Scientist: The target is ribonuclease H from Bacteria candidate phyla: MLVHLYTDGGSRGNPGPSAIGFVIYKLDKFNKLDQLDQSGLCIGNTTNNVAEYKALIYALARCQELGAKQVNCFLDSLLVVNQLNGKFKIKDAKLIPLAQKIKTLEKNFEGVSYTYIPREKNRLADSLVNEALNYR

The starting nanobody, numbered sequentially like the target: QVQLQESGGGLVQPGGSLRLSCAASGSVFSIILTGWYRQVPGKERELVATINTDGQTNFADSARGRFTISRGNAKNTVYLQMNNLKPEDTAVYYCWSLDEDSLLGSTWGQGTQVTVSS

Folding the sequences together gives this model.
């Protein structure tokens, strides 16, 4: 099963109260997006970049639970996309173990891709982050 | 608006090769993912392969190791190279693209027939 995964992570303050959001879609055989799951949850006090990485970790674990074999991931963090695609080195000590966790999770799938999208095109995942932070 | 035109389908012997092409036109700047689906009559469309703007690829199990997906020099054309074709690969192959606005959904080509038969 191929899924499309949209993730977002954010904090209020950097560092500050933080949350993750994600939405998982399966493309229907007849051109309909079928939403399999969505989630937003607080993850404590951290940075924007840590929240972005944790959103992927949580969401990829959920994709595995749903039986996904291939995942196309869409993120509004160009830094995270370029780091995971090997275009940028990861120098931050807090991000290195998170990226390693993602690379370990990738082994549970037959393929994972990371594609940058503008934040205004990631509205549902962004709203899940904001909703979690607003009602904590 | 994005328009997609497939070409390269046809009849081929088992073990043979075909190269499918997908030419995109119109509002191509908004495309973030392009790929190929296939449909056997009476069955659901299934993914074959995708390629993103960074050139990363993803494949269905049935295609892994036999098929490759690539982007042309002009970046508006995507190719599916199909090698070691089997009768099970007989299907209509559709080019597909995803717009950066996920709420707009996707665009499909009209399809090209691939037939693998002796």
């Amino acid at each position: 099963m191929l899924v499309h995964l949209y993730t977002d992570g954010g904090s209020r303050g950097n560092p500050g109260p933080s949350a993750i959001g994600f939405v998982i879609y399966k493309l229907d055989k007849f051109n309909k997006l079928d939403q399999l799951d969505q989630s937003g949850l607080c993850i404590g006090n951290t940075t924007n970049n840590v929240a972005e990485y944790k959103a992927l970790i949580y969401a990829l674990a959920r994709c595995q639970e749903l039986g996904a074999k291939q995942v196309n991931c869409f993120l509004d963090s160009l830094l995270v996309v370029n780091q995971l695609n090997g275009k940028f080195k990861i120098k931050d000590a807090k991000l290195i173990p998170l990226a390693q966790k993602i690379k370990t999770l990738e082994k549970n799938f037959e393929g994972v891709s990371y594609t940058y999208i503008p934040r205004e095109k990631n509205r549902l995942a962004d709203s899940l982050v904001n909703e979690a932070l607003n009602y904590r | 608006q994005v328009q997609l035109q497939e070409s390269g389908g046809g009849l081929v012997q088992p073990g043979g090769s075909l190269r499918l092409s997908c030419a995109a036109s119109g509002s191509v700047f908004s495309i973030i993912l392009t790929g190929w689906y296939r449909q056997v009559p009476g069955k659901e469309r299934e993914l074959v392969a995708t390629i993103n703007t960074d050139g990363q690829t993803n494949f269905a199990d049935s295609a892994r190791g036999r098929f490759t997906i690539s982007r042309g020099n002009a970046k508006n054309t995507v190719y599916l190279q199909m090698n070691n074709l089997k009768p099970e690969d007989t299907a209509v192959y559709y080019c597909w693209s995803l717009d950066e606005d996920s709420l707009l959904g996707s665009t499909w080509g009209q399809g090209t027939q691939v037939t693998v038969s002796s």

All structures and effects here are model predictions, untested by experiment.

The first trial is N58E+L98V, in the binder's CDR2 and CDR3. Is it expected to increase affinity?

Colleague: The starting design has no reliable pose, so neither old residue has known contacts. And no, a decrease is expected. The variant can't be placed reliably either, which leaves the loss unexplained.

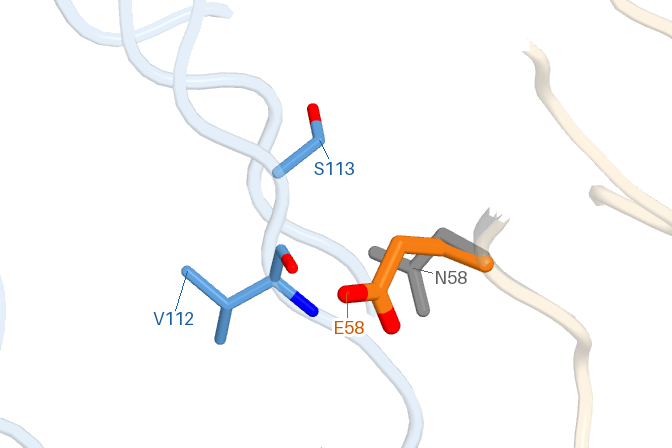
N58E near target V112 and S113, with the old side chain gray, the new one orange and target residues blue. These views use one predicted model apiece and draw its polar contacts as dashes; the description keeps to bonds found in a majority of the models.

Scientist: Does I32L+D54S, in CDR1 and CDR2, weaken the predicted interaction?

Colleague: Yes, it weakens it. One mutation reshapes a hydrophobic side chain and the other removes a charge, but without a settled pose I can't blame either.

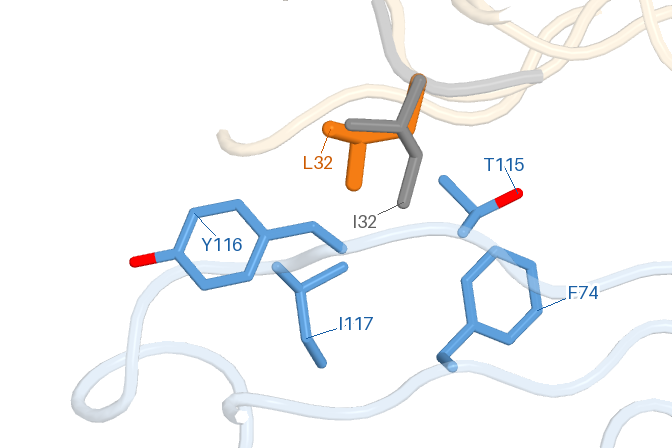
I32L near target F74, T115, Y116 and I117.

Scientist: Relative to the starting design, would L98E alone be expected to raise or lower binding?

Colleague: Lower it, most likely. Putting a charge in place of leucine can be costly if it gets buried, though the pose is too uncertain to say that happens here.

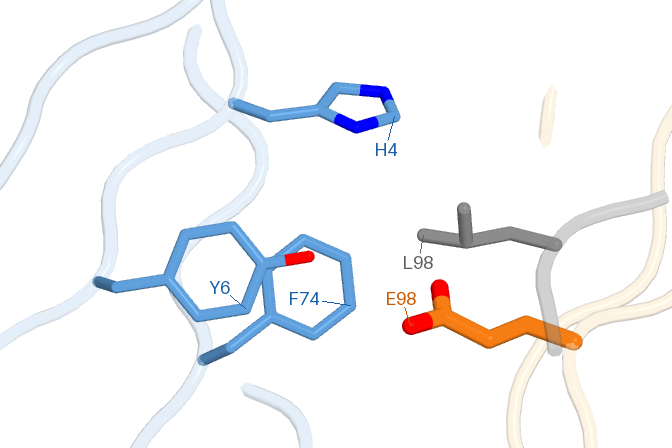
L98E near target H4, Y6 and F74.

Scientist: Is the L33V+S102P variant, altered in CDR1 and CDR3, a stronger or weaker predicted binder?

Colleague: Weaker. Valine is shorter and proline restricts the backbone, but there are no dependable contacts to interpret.

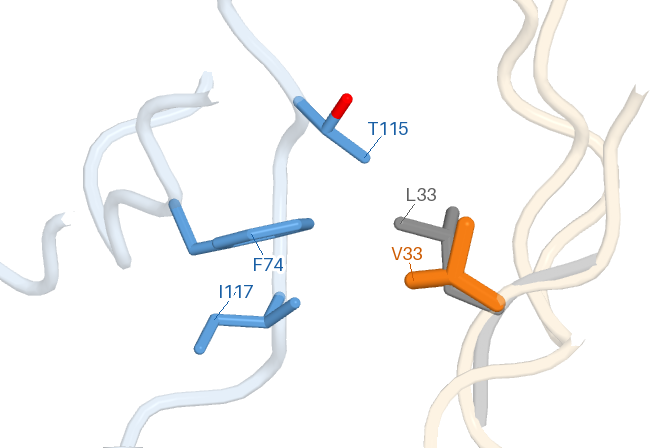
L33V near target F74, T115 and I117.

Scientist: What happens to modelled binding if we go with Q56N in CDR2?

Colleague: It gets weaker. The amide stays, on a side chain one carbon shorter, and the binder's placement remains unresolved.

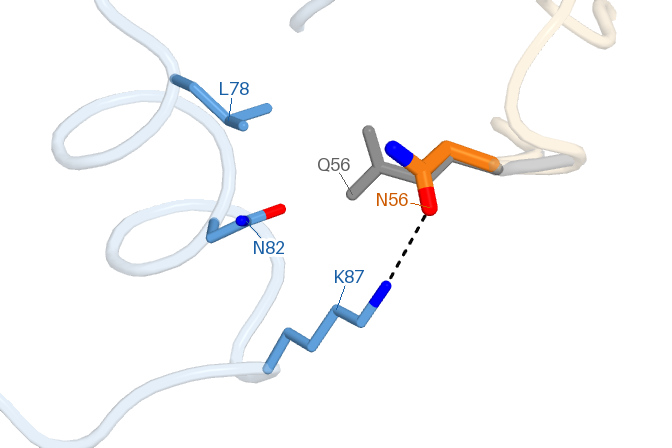
Q56N near target L78, N82 and K87.

Scientist: N52D+D101N adds a negative charge to CDR2 and removes one from CDR3. Is that expected to increase affinity?

Colleague: No, a decrease is expected, again with no trustworthy structure to explain it.

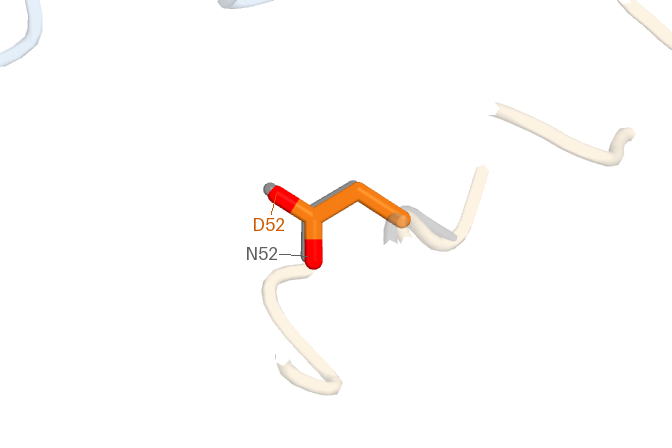
N52D, with no target residue close enough to be drawn.

Scientist: Does Q56E+S102M, in the same two loops, weaken the predicted interaction?

Colleague: Yes, it does. The pose is still uncertain, and the starting design remains the running best.

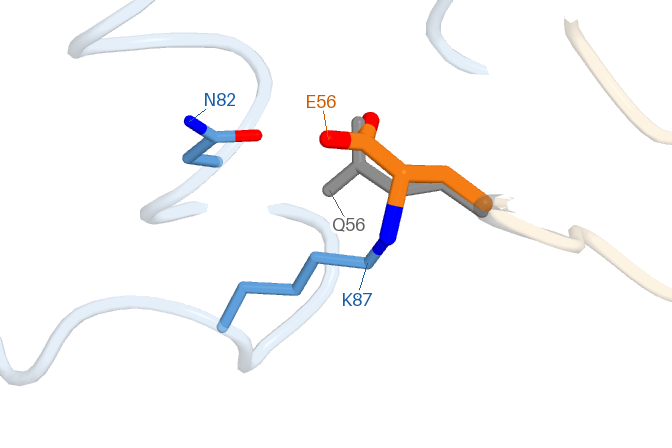
Q56E near target N82 and K87.

Scientist: Would G55S+F59L, both in CDR2, be expected to raise or lower binding?

Colleague: Raise it, most likely by a lot, so this becomes the running best. A well-defined pose now appears. The binder's L59 hydrogen-bonds through its backbone to target Q70, while S55 makes no lasting contact. Neither new side chain offers an obvious explanation. Perhaps they favor a CDR2 shape that fits the target, but I can't separate their contributions.

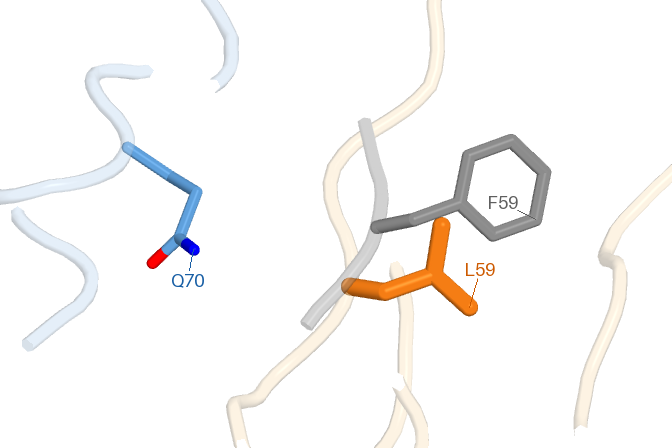
F59L beside target Q70.

Scientist: In that pose, the binder's D54 hydrogen-bonds to target N85 and forms a salt bridge with target K87. Is D54R a stronger or weaker predicted binder than the running best?

Colleague: Much weaker, and the pose is no longer reliable. Arginine would put a bulky positive group beside K87, probably turning attraction into repulsion.

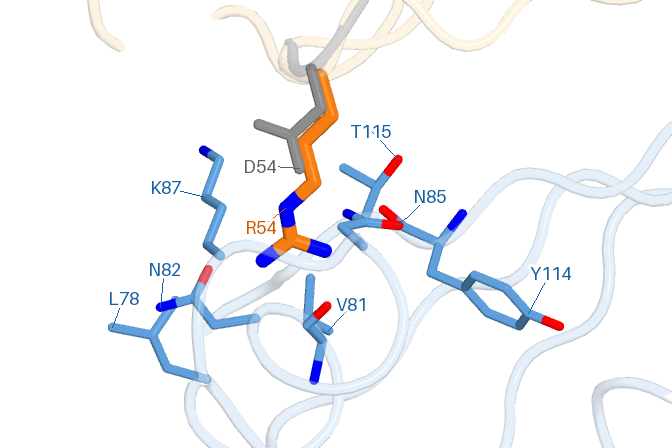
D54R among target residues including V81, N85 and K87.

Scientist: The binder's N52 hydrogen-bonds to target T115 and the backbone of Y114. Its D101 lies against target K121 in a salt bridge. What happens to modelled binding with N52A+D101Y?

Colleague: It gets far weaker, with no convincing pose left. Alanine can't make those side-chain hydrogen bonds and tyrosine has no negative charge, so either loss could be responsible.

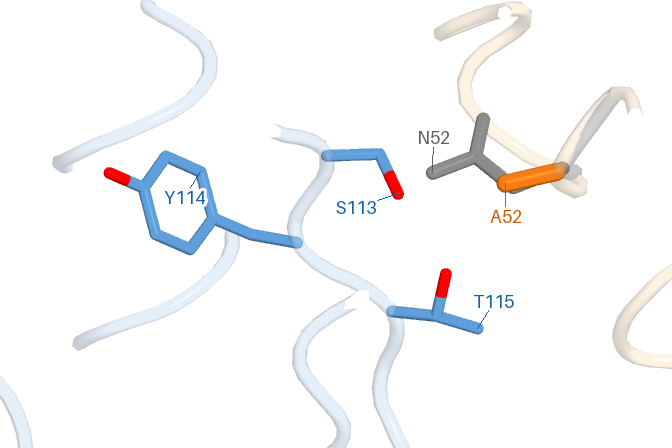
N52A near target S113, Y114 and T115.

Scientist: G105 and S106 in CDR3 have no persistent contact with the target. Is G105E+S106G expected to increase affinity?

Colleague: Yes, a large increase is expected, and both mutations join the running best. E105 forms a salt bridge with target K32. The binder's R45, L103 and L104 also gain packing against target N31, K121 and Y25 respectively, while its R64 loses contact with target E110. The new charge pair may help, and moving the glycine may let the loop settle closer, but neither mutation is tried alone.

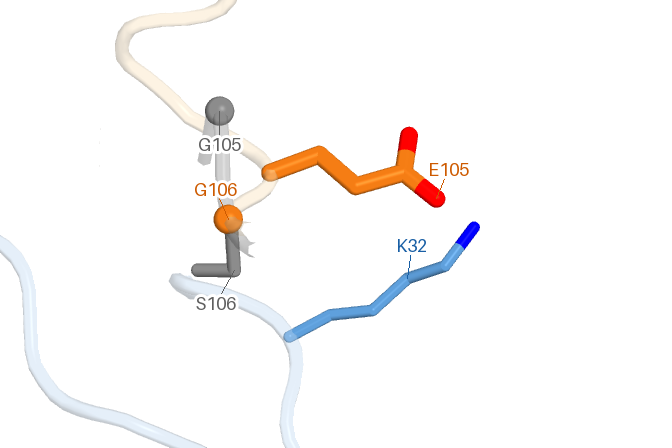
G105E+S106G beside target K32.

Scientist: Back in CDR2, Q56 rests on target S113 and hydrogen-bonds to N85 and the Y114 backbone. The binder's N58 touches target Q70 and G111, and hydrogen-bonds to N72 and the backbones of V71 and V112. Does Q56L+N58Y weaken the predicted interaction?

Colleague: Yes, greatly. L56 still touches target N85, and Y58 lies along target G111, V112 and S113, but the hydrogen bonds are gone. The pose shifts, and the binder's I32, L33 and Y37 lose their packing on target F74, N72 and L27. The two amides probably hold CDR2 in register with the target's strands, something packing alone doesn't replace.

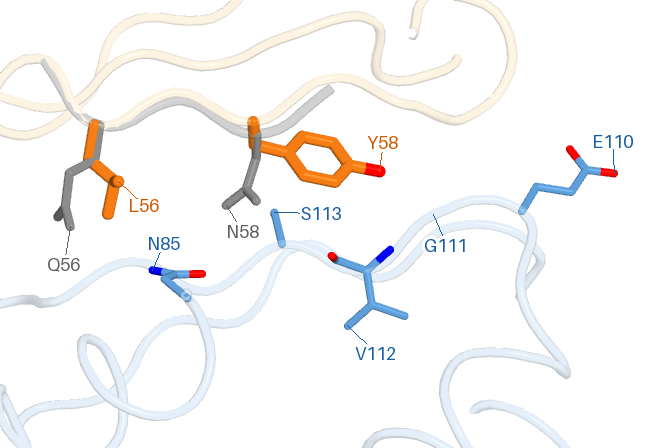
Q56L+N58Y near target N85 and E110 through S113.

Scientist: E100 in CDR3 sits against target P118. Would E100K be expected to raise or lower binding?

Colleague: Lower it sharply, most likely. K100 only grazes target P118 and K121. The binder picks up contacts with target L2, E110 and I117, but loses packing on N72, L27 and N31. A plausible cause is that a positive charge near K121 unsettles the loop and the fit around it.

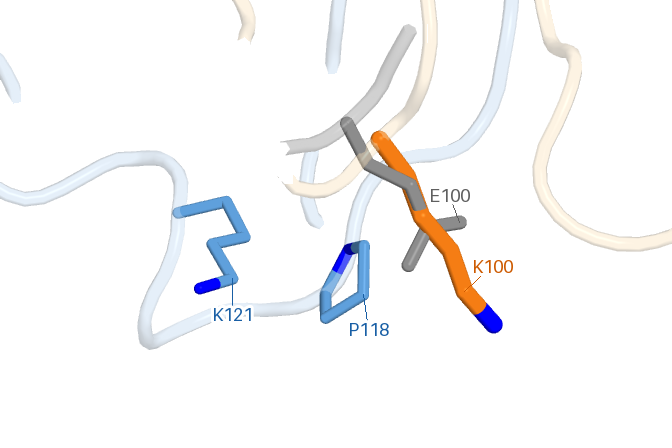
E100K near target P118 and K121.

Scientist: The binder's L104 leans on target Y25 and shares a backbone-to-backbone hydrogen bond with target L33. Is L104V a stronger or weaker predicted binder?

Colleague: Weaker. V104 makes contact with both target residues, but the hydrogen bond disappears. Valine branches close to the backbone, which may disturb the geometry that bond needs.

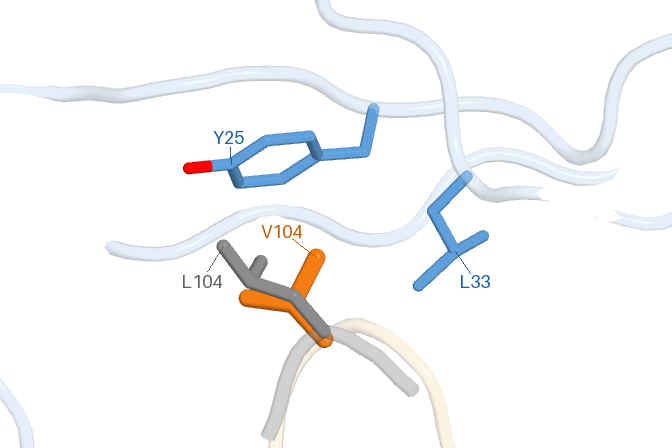
L104V beside target Y25 and L33.

Scientist: What happens to modelled binding with N52K alone, at the CDR2 asparagine that bonds to target Y114 and T115?

Colleague: It gets much weaker, and the binder loses its defined pose. This time the effect belongs to position 52. A long, charged lysine probably can't fit where the compact amide does, and it can't accept hydrogen bonds.

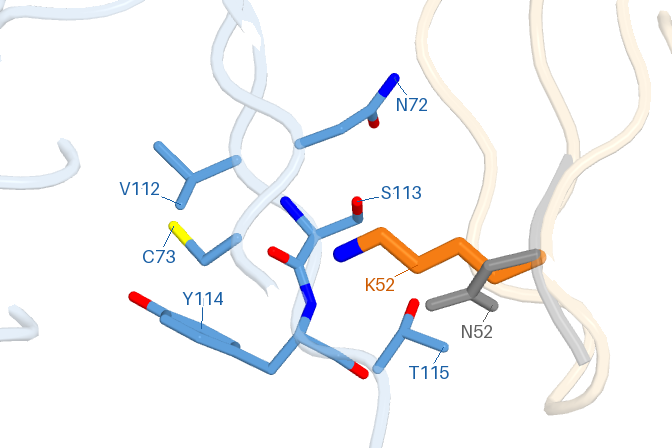
N52K near target N72, S113, Y114 and T115.

Scientist: L103 in CDR3 nestles against target Y6 and K121. Is L103P expected to increase affinity?

Colleague: Yes, an increase is expected, making this the running best. P103 gives up K121, but keeps the packing on Y6 and adds a backbone hydrogen bond to it. In CDR1, I32 gains contact with target I117, and L33 with target F74. Proline may stiffen CDR3 in a shape that presents its carbonyl to the tyrosine.

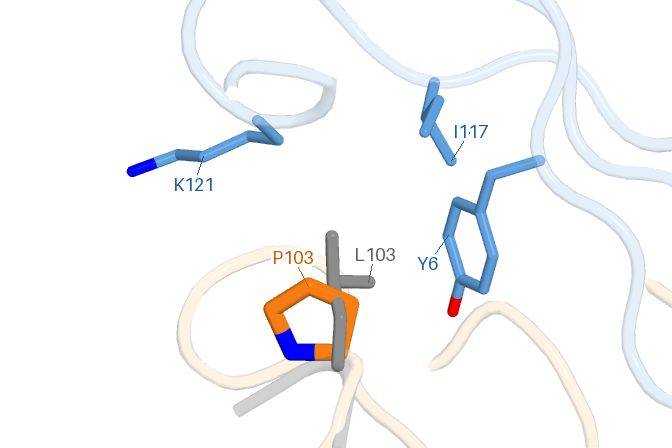
L103P near target Y6, I117 and K121.

Scientist: T50 in CDR2 hydrogen-bonds to target N72, and the binder's D101 still pairs with target K121. Does T50N+D101N weaken the predicted interaction?

Colleague: Yes, severely. N50 merely brushes target L2 and N72, and N101 hardly reaches K121. The binder's I32 also loses target I117, and its N58 loses the bond to target V71. Staying polar seems insufficient when geometry or charge changes, though I can't apportion the loss between the two mutations.

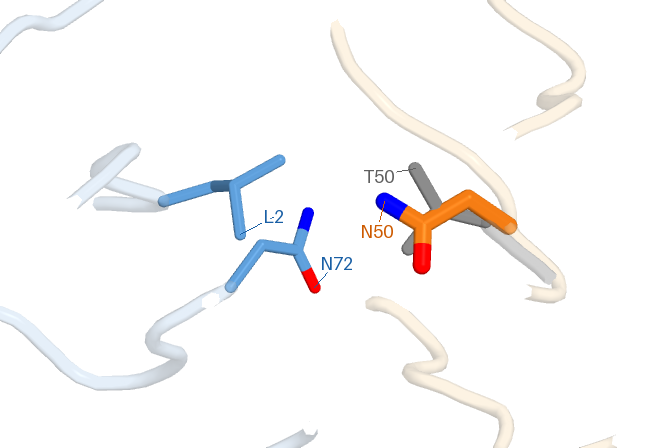
T50N near target L2 and N72.

Scientist: N52I+P103R replaces the asparagine bonded to target Y114 and T115, and the proline on target Y6. Would that be expected to raise or lower binding?

Colleague: Lower it, most likely by a wide margin, and no reliable pose remains. Isoleucine lacks the amide, which fits the other losses at position 52. But arginine also removes proline's constraint and may bring positive charge near target K121, so both could contribute.

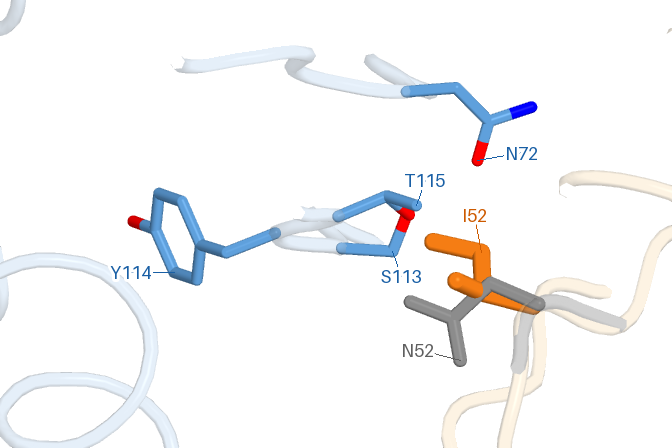
N52I near target N72, S113, Y114 and T115.

Scientist: Which design is best overall?

Colleague: The one carrying G55S+F59L+L103P+G105E+S106G, which is predicted to bind far better than the start and has a well-defined interface.

Its sequence: QVQLQESGGGLVQPGGSLRLSCAASGSVFSIILTGWYRQVPGKERELVATINTDSQTNLADSARGRFTISRGNAKNTVYLQMNNLKPEDTAVYYCWSLDEDSPLEGTWGQGTQVTVSS

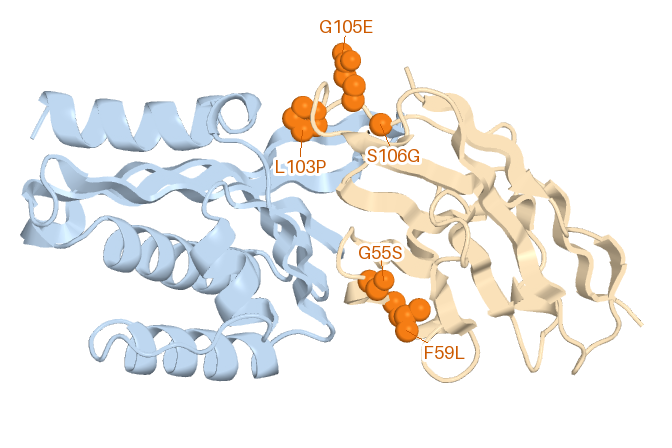
The final complex, with the target pale blue, the binder pale orange and side chains that differ from the start as orange spheres.

Scientist: So what does this target want from a binder?

Colleague: The predictions favor a polar CDR2 matched to the target's exposed strands. The binder's T50 and N58 hydrogen-bond to target N72, while its N52 and Q56 reach the Y114 backbone. Keep that hydroxyl and those amides, along with the S55 and L59 pair that accompanies a defined pose.

They also favor acidic side chains near the target's lysines: binder D54 at K87, and D101 at K121 with E100 nearby. Keep E105 and G106 together, although the bridge to target K32 isn't evident in the final model.

Around these, the favored design packs nonpolar and aromatic side chains. The binder's I32, L33 and L98 cover target F74, its W96 meets H4, and its framework Y37 and W108 meet L27. Proline is preferred at 103, against target Y6, and leucine at 104, against target Y25.

The changes to avoid, by these predictions, are positive charge at binder positions 52, 54 or 100, valine at 104, and trading CDR2's hydrogen-bonding amides for hydrophobic side chains.